The target is a response regulator from Sinomicrobium.

Target sequence: MKRTFFKLAIVDDDEYSIKLFEKTVKEIKLWVGLMVFRNESELTAYLSDRQNNVPNILFLKLNLPDKNVLVYLQELRKQQRLQNTLITVYSVTASEESIEEVFVNGANIYMDQPRTYEEFKTVLEKVLKINFQYLESNLNIENFLYRI

Starting binder sequence: MEELREILEVFKELQKRYSEEVKKDPELKEGFEEAIKVAERAIEKSKTADEEGKLRLPHILWVLMMIAKNVKEGNLKSIPASLFKKLLKKVDQ

The two are predicted to dock like this:
Amino acid sequence: MKRTFFKLAIVDDDEYSIKLFEKTVKEIKLWVGLMVFRNESELTAYLSDRQNNVPNILFLKLNLPDKNVLVYLQELRKQQRLQNTLITVYSVTASEESIEEVFVNGANIYMDQPRTYEEFKTVLEKVLKINFQYLESNLNIENFLYRI
Amino acid sequence: MEELREILEVFKELQKRYSEEVKKDPELKEGFEEAIKVAERAIEKSKTADEEGKLRLPHILWVLMMIAKNVKEGNLKSIPASLFKKLLKKVDQ
């Protein structure tokens, strides 16, 4: 039997954050793979090749220099291939209005950026659990709401 | 889509469950009302929109489901009326 790898992607230009993600993914089960994109243009180029698999989970840093995150979220959500991709936007700080705008424009989760490996492992495990509940529910609300 | 009808009924049931809190908090009252409007509008769009107009519906359902889950767990602060008013505009686009 072959294990199915979940595809995680991160878009982040900060080396510390990237290393933290890489360390955390390495220490969870091998069925999870990480793709690292240093800006939104790199992710866009990856997605433009229809032979590339779309990520199951995308972590998107709120303040990247390439493109406004809200505009980019709208562009991602226009792609049917990404319809089931769980998008987490994260930042060290954000106003309540900014957080609402990311949800309005297509984010599934807003995450306060963890500072330590222990905090990040906890948050990543929670996001993975939410993703499993979402995919397994196939939008079936009873299964989604009653699994926890 | 059947899931949108199910989530609409969940919000109506939660509104009844928390009726005492709703009576005391105008923002919470408005939050429930706006969430219900979003669900109702999404149901209408699921019947009438073209494929491009339907692309937002899975995300709208996700937001409704996550808010309903948080409210079911007792986090009533997760129903900001401003969020649902903004979502309602997106459903109409």
């Amino acid at each position: 039997m072959k294990r199915t790898f979940f595809k995680l992607a991160i878009v982040d230009d900060d080396e510390y954050s990237i290393k933290l993600f890489e360390k955390t993914v390495k220490e969870i089960k091998l069925w999870v793979g990480l793709m690292v994109f240093r800006n939104e243009s790199e992710l866009t180029a990856y997605l433009s090749d229809r032979q590339n698999n779309v990520p199951n989970i995308l972590f998107l840093k709120l303040n990247l220099p390439d493109k406004n995150v809200l505009v980019y979220l709208q562009e991602l959500r226009k792609q049917q291939r990404l319809q089931n991709t769980l998008i987490t936007v994260y930042s060290v700080t954000a106003s309540e209005e900014s957080i609402e705008e990311v949800f309005v424009n297509g984010a599934n989760i807003y995450m306060d950026q963890p500072r330590t490996y222990e905090e990040f492992k906890t948050v990543l495990e929670k996001v993975l659990k939410i993703n499993f509940q979402y995919l397994e529910s196939n939008l079936n609300i009873e299964n989604f709401l009653y699994r926890i | 889509m059947e899931e949108l009808r199910e989530i609409l009924e969940v919000f109506k049931e939660l509104q009844k469950r928390y009726s005492e809190e709703v009576k005391k908090d105008p923002e919470l009252k408005e939050g429930f009302e706006e969430a219900i409007k979003v669900a109702e509008r999404a149901i209408e769009k699921s019947k009438t929109a073209d494929e491009e107009g339907k692309l937002r519906l899975p995300h709208i359902l996700w937001v409704l489901m996550m808010i309903a889950k948080n409210v079911k767990e007792g986090n009533l602060k997760s129903i900001p009326a401003s969020l649902f008013k903004k979502l309602l505009k997106k459903v109409d686009q």

All structures here are computed models, and the binding outcomes drawn from them are predictions, not measurements.

## Variant 1

On binder helix 3, P58 rests against target Q83, and K72 hydrogen-bonds to target Y146. With P58L and K72V, is the binder expected to hold on as well as before?

Prediction: Yes, about as well. L58 also reaches target L139, while V72 trades the hydrogen bond for nonpolar contact with target Y146. Gains and losses may cancel, and the starting design stays.

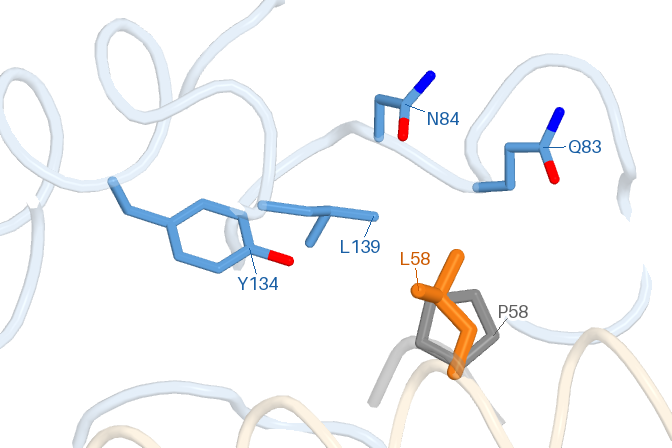
P58L beside target Q83, N84, Y134 and L139, with the old side chain gray, the new one orange and target residues blue. Each close-up shows one of several predicted models, with close polar atoms joined by dashes; the description keeps to bonds found in a majority of the models.

## Variant 2

Binder P58 still lies against target Q83, while binder E73 has no steady partner. Do P58K and E73K leave modelled binding intact?

Prediction: Yes, and they improve it. K58 hydrogen-bonds to target Q83 and N84, and K73 grazes target L145. Lysine offers those amides a donor that proline lacks, which may help, though neither substitution is tested alone. Both carry forward.

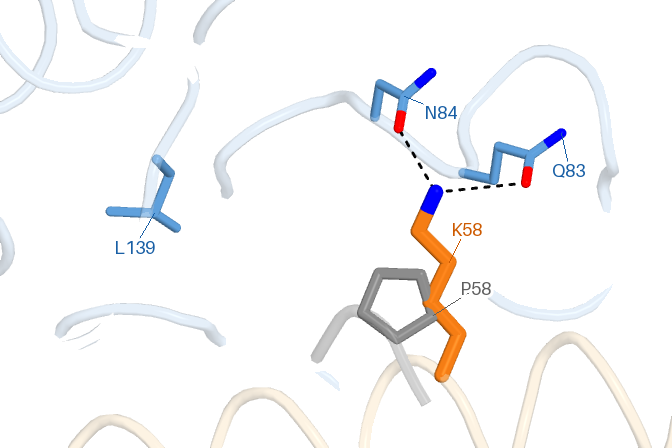
P58K with target Q83, N84 and L139.

## Variant 3

F84, on binder helix 4, makes no lasting contact with the target. We need a binder predicted to be at least as good as the best design so far. Does F84L clear that bar?

Prediction: Yes, and surpasses it, so F84L is kept. L84 has no steady partner either, and binder K58 loses its hydrogen bond to target Q83. The contacts do not explain the gain.

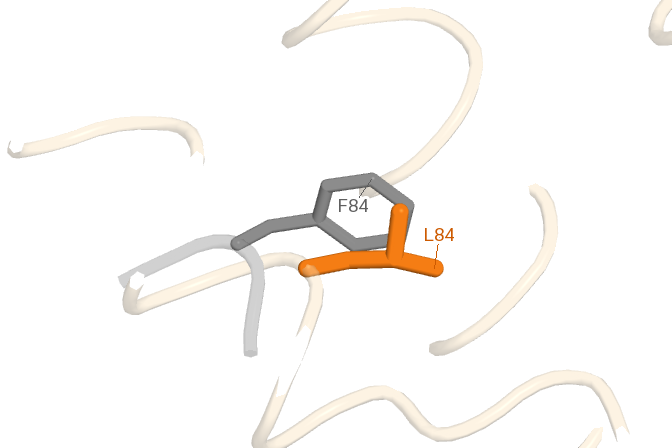
F84L, with no target residue near enough to draw.

## Variant 4

Binder R17 and K45, on helices 1 and 2, have no steady target contacts. Should the variant with R17K and K45R be expected to hold on as well?

Prediction: Yes, about as well. Both positions stay positive and off the interface, which probably explains why. Neither substitution is kept.

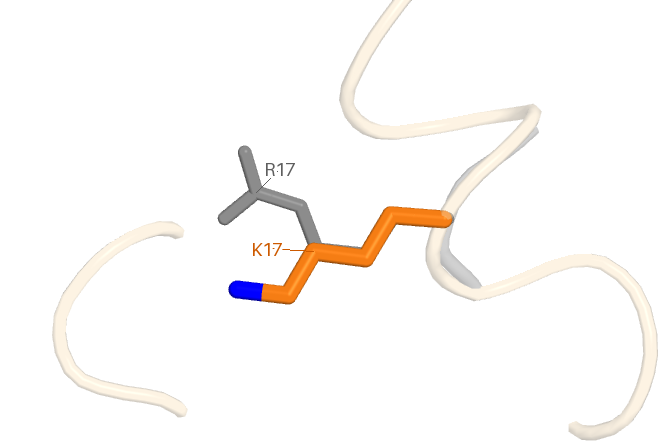
R17K, with no target residue within drawing range.

## Variant 5

On binder helix 4, L87 and K90 both lean on target V104, and K90 hydrogen-bonds to target N105. Do L87A and K90R preserve computed binding?

Prediction: No, they impair it severely. A87 only brushes target V104, and R90 only skims target Q74, V104 and N105. The binder shifts, and its W62 loses a hydrogen bond to target N108. Looser packing around target V104 may be the cause.

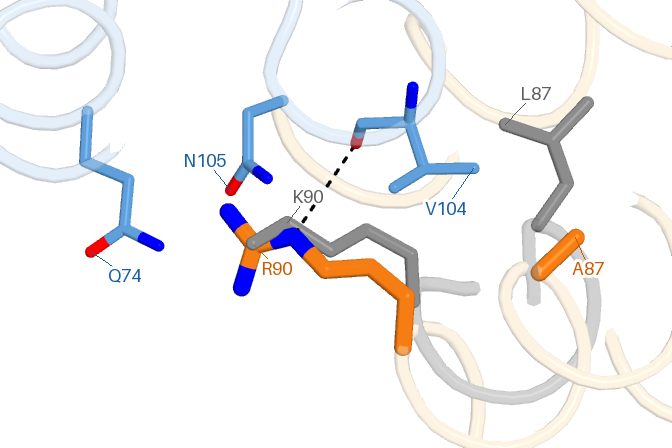
L87A and K90R with target Q74, V104 and N105.

## Variant 6

K69, on binder helix 3, touches target L145. K86, on helix 4, forms salt bridges with target E100 and E101 and lies against target V104. Are K69A and K86F predicted to match the best design so far?

Prediction: No, they fall far short, and the binder cannot be placed reliably. Phenylalanine probably suits the acidic patch poorly, but K69A may contribute too.

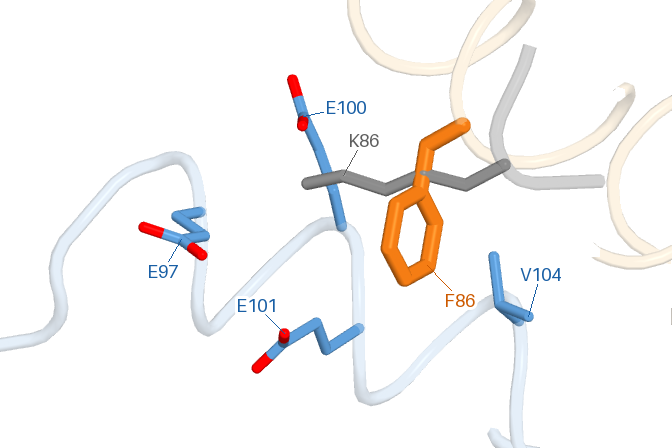
K86F with target E97, E100, E101 and V104.

## Variant 7

E52, on binder helix 3, rests against target K78, and P80, in a binder loop, grazes target E100. With E52Q and P80K, does the modelled binder hold on as well?

Prediction: Yes, and even better. Q52 adds a hydrogen bond to the backbone of target K78, and K80 forms a salt bridge with target E96. Either the amide donor or the added positive charge could account for the gain. Both substitutions carry forward.

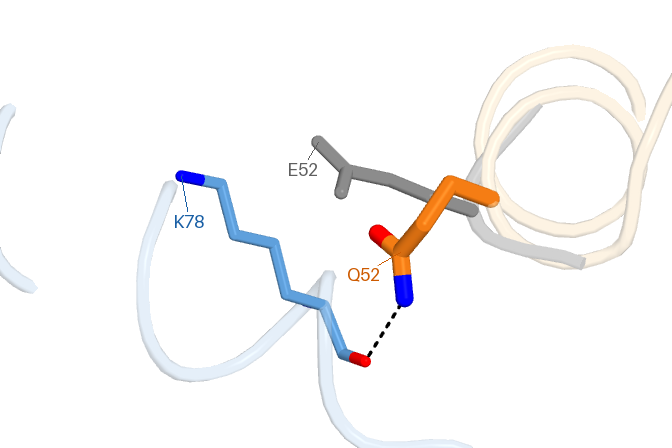
E52Q beside target K78.

## Variant 8

Binder K58 touches target Q83 and hydrogen-bonds to target N84. Binder K86 now pairs with target E97 and E100. Do K58R and K86F leave predicted binding intact?

Prediction: No, they impair it greatly, and no dependable complex emerges. K86F, shared with variant 6, is the likelier cause because it removes a charge, although it is not isolated.

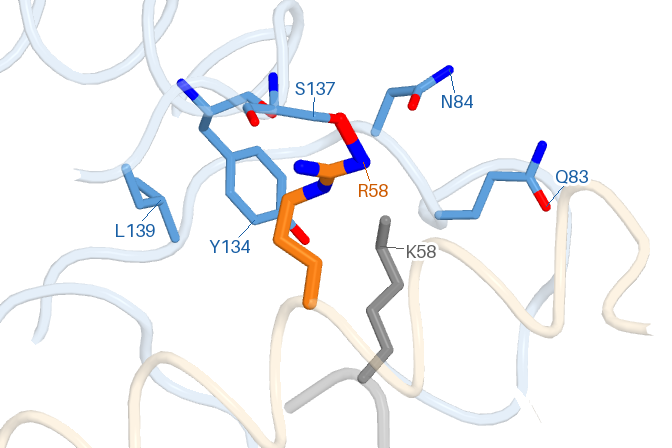
K58R with target Q83, N84, Y134, S137 and L139.

## Variant 9

Binder K86 bridges to target E97 and E100, and neighboring L87 sits against target V104. Is a variant with K86Y and L87F expected to equal the best design so far?

Prediction: No, it falls far short, with no trustworthy placement. The aromatic rings supply no positive charge for the glutamates and may crowd this face of the helix.

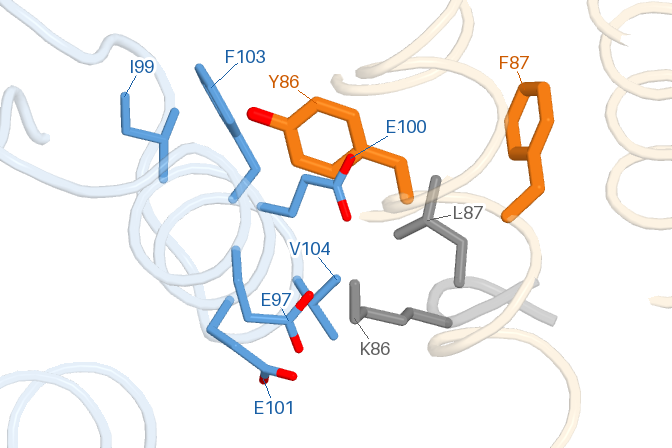
K86Y and L87F laid onto the earlier design's pose, near target E97, E100, E101, F103 and V104.

## Variant 10

W62, on binder helix 3, nestles among target L86, N108, I130, Y134 and F144 and hydrogen-bonds to the N108 backbone. Binder L83, on helix 4, touches target E100. With W62F and L83S, is the predicted hold as good?

Prediction: No, it is far weaker, and the binder's position is uncertain. Phenylalanine is smaller than tryptophan and lacks its ring NH, while serine gives up leucine's nonpolar bulk. Either loss could matter.

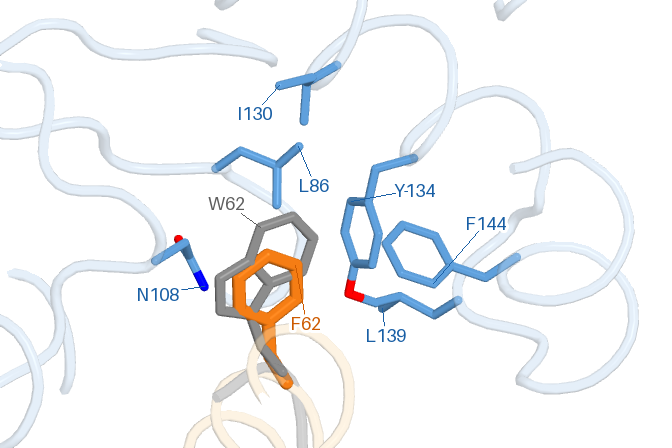
W62F among target L86, N108, I130, Y134, L139 and F144.

## Variant 11

Besides its salt bridges, binder K86 lies along target E101 and V104, and binder L87 also meets that valine. Do K86M and L87I preserve modelled binding?

Prediction: No, they impair it severely. M86 fits against target E100, E101 and V104, and I87 still touches the valine, but the salt bridges from position 86 vanish. Since packing survives, the lost charge is the likely cause, though L87I may share the blame.

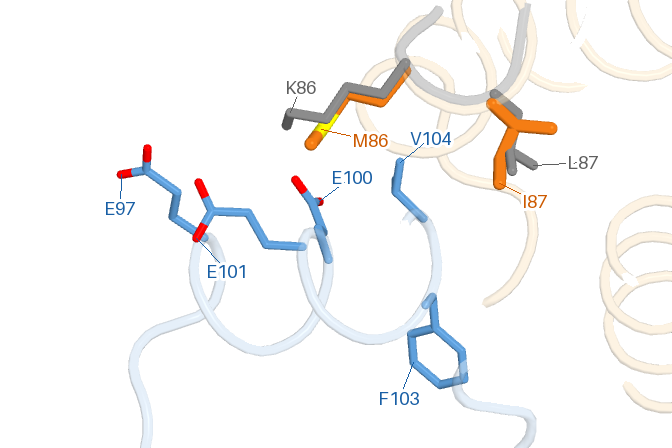
K86M and L87I with target E97, E100, E101, F103 and V104.

## Variant 12

Consider binder K86 alone, the partner of target E97 and E100. Is K86P predicted to measure up to the best design so far?

Prediction: No, it falls far short, and no reliable complex is found. Proline removes the charge and tends to break helices, so both effects may be at work.

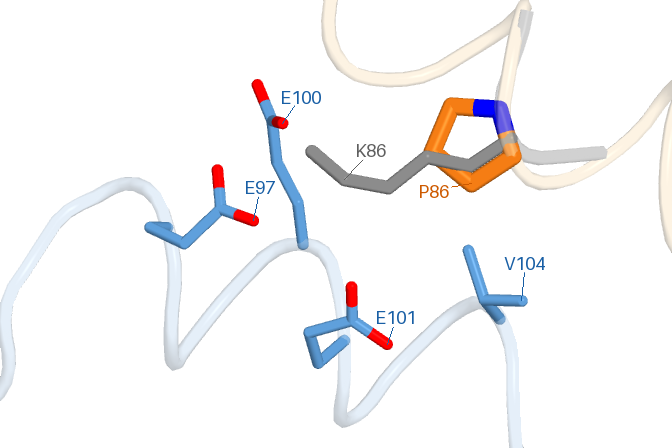
K86P laid onto the earlier design's pose, with target E97, E100, E101 and V104.

## Variant 13

S82, on binder helix 4, hydrogen-bonds to target E100. Is the S82N variant expected to hold on as well as before?

Prediction: No, it holds on less well. N82 makes only glancing contact with target E100. Asparagine can donate a hydrogen bond, but its longer side chain probably puts the donor in an unsuitable place.

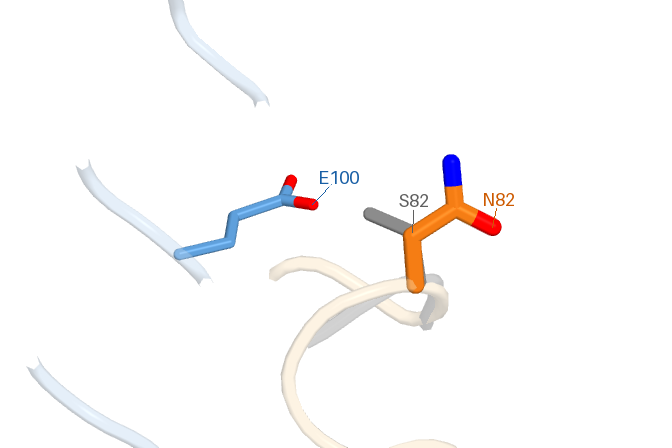
S82N beside target E100.

## Variant 14

On binder helix 3, E51 brushes target Q80, and L55 lies across target K78, Q80 and Q83. Do E51N and L55V leave computed binding intact?

Prediction: No, they weaken it greatly. N51 settles against target Q80, but V55 retains only target Q83. Valine's shorter reach and poorer fit in helices are plausible causes, though the substitutions are not separated.

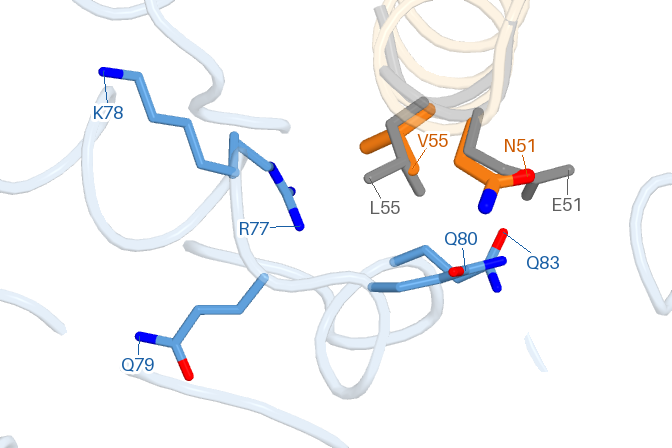
E51N and L55V with target R77, K78, Q79, Q80 and Q83.

## Variant 15

Binder W62 occupies the largely nonpolar site around target Y134 and F144. Binder K69 touches target F144, L145 and I148 and hydrogen-bonds to the F144 backbone. Are W62K and K69E expected to meet the bar set by the best design so far?

Prediction: No, they miss it widely. The binder moves, with K62 hydrogen-bonding to the backbone of target Q83 and E69 resting on target N140. Both lose their nonpolar partners, which probably drives the decline.

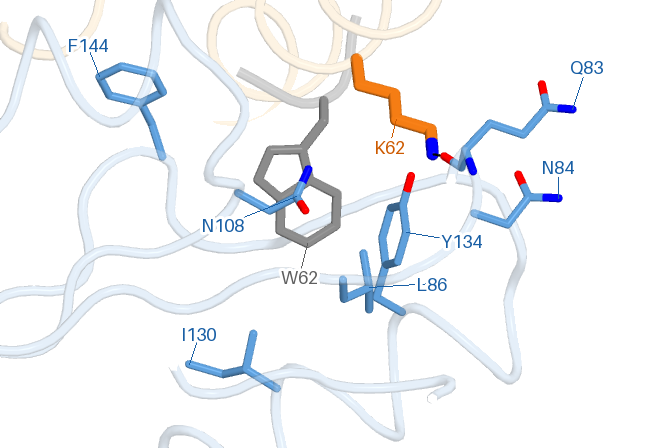
W62K with target Q83, L86, N108, Y134 and F144.

## Variant 16

Return to binder S82 and its hydrogen bond to target E100. With S82L, does the modelled binder hold on as well?

Prediction: No, it holds on less well. L82 finds no steady partner, and binder K86 swaps a salt bridge with target E97 for one with E101. Together with S82N, this suggests that a small hydroxyl suits the position.

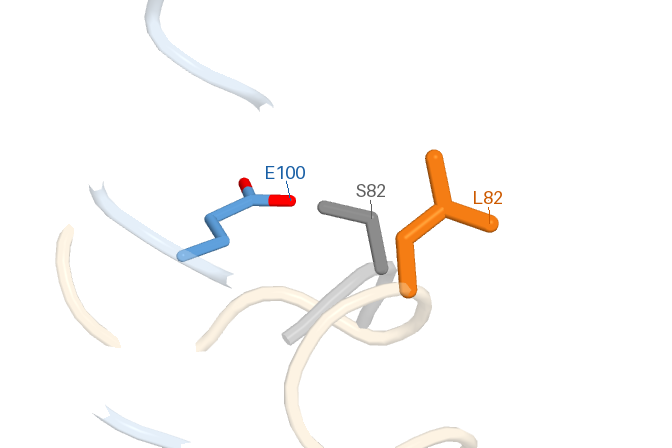
S82L beside target E100.

## Variant 17

E40, on binder helix 2, has no steady target contact. H59, on helix 3, hydrogen-bonds to the backbone of target F103 and sits against target G106 and A107. Does predicted binding survive E40K and H59K intact?

Prediction: No, it suffers greatly, and the binder has no well-defined placement. A flexible, charged lysine may be a poor substitute for a flat ring so close to the target backbone, but E40K cannot be excluded.

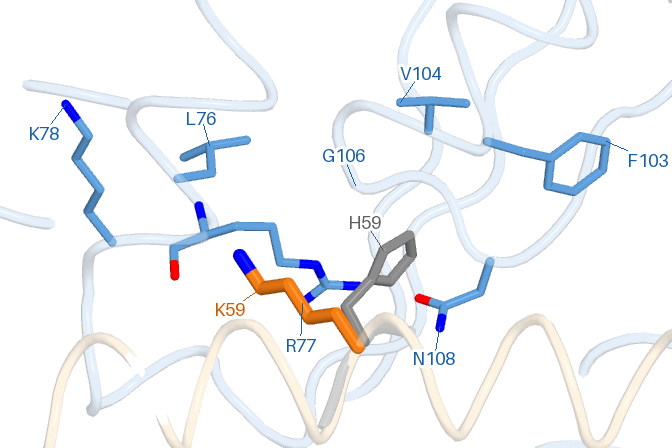
H59K laid onto the earlier design's pose, near target R77, F103, V104, G106 and N108.

## Variant 18

Binder W62 contacts target L86, I130, Y134 and F144 and hydrogen-bonds to the backbone of target N108. Is W62K alone predicted to match the best design so far?

Prediction: No, it falls far short. The binder shifts, and K62 instead touches target I141 and hydrogen-bonds to the backbone of target Q83. This substitution is enough for a large loss without K69E, probably because lysine cannot fill the ring's site and its charge is costly to bury.

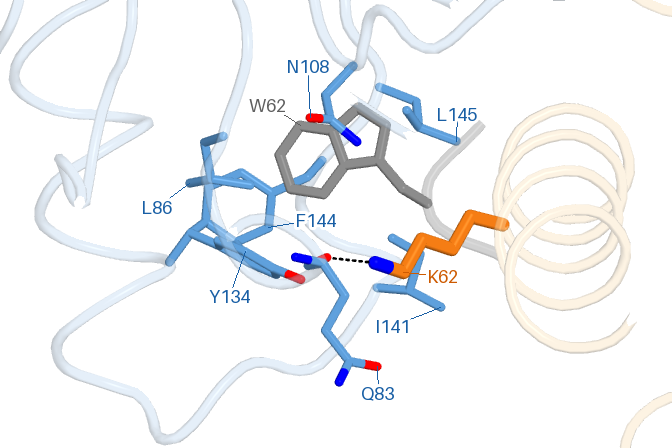
W62K with target Q83, L86, N108, Y134, I141 and F144.

## The best design and its lessons

The best design overall is variant 7, which carries E52Q, P58K, E73K, P80K and F84L and is predicted to bind far better than the start.

Final binder sequence: MEELREILEVFKELQKRYSEEVKKDPELKEGFEEAIKVAERAIEKSKTADEQGKLRLKHILWVLMMIAKNVKKGNLKSIKASLLKKLLKKVDQ

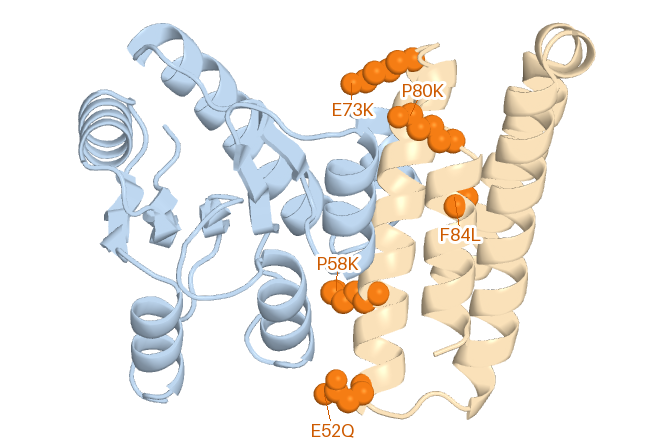
The whole final complex, with the target pale blue, the binder pale orange and side chains that differ from the start as orange spheres.

On binder helix 3, the predictions favor tryptophan at 62, which combines broad nonpolar contact with a hydrogen bond to the target backbone. Paired substitutions give less direct support for leucine at 55, histidine at 59 and hydrogen-bond donors at 52 and 58. Binder M65, M66 and K69 cover the nonpolar surface around target F144, though none is tested alone.

On binder helix 4 and the loop before it, the predictions favor lysine at 86, and possibly at 80, facing the target's glutamates. They also favor serine at 82 for target E100 and, less certainly, leucine at 87 and lysine at 90 against target V104. Leucine is preferred to phenylalanine at 84, for reasons the contacts do not reveal.

The designs predicted to do best avoid lysine at 62, uncharged residues at 86, larger side chains at 82, and shorter ones at 55 and 87.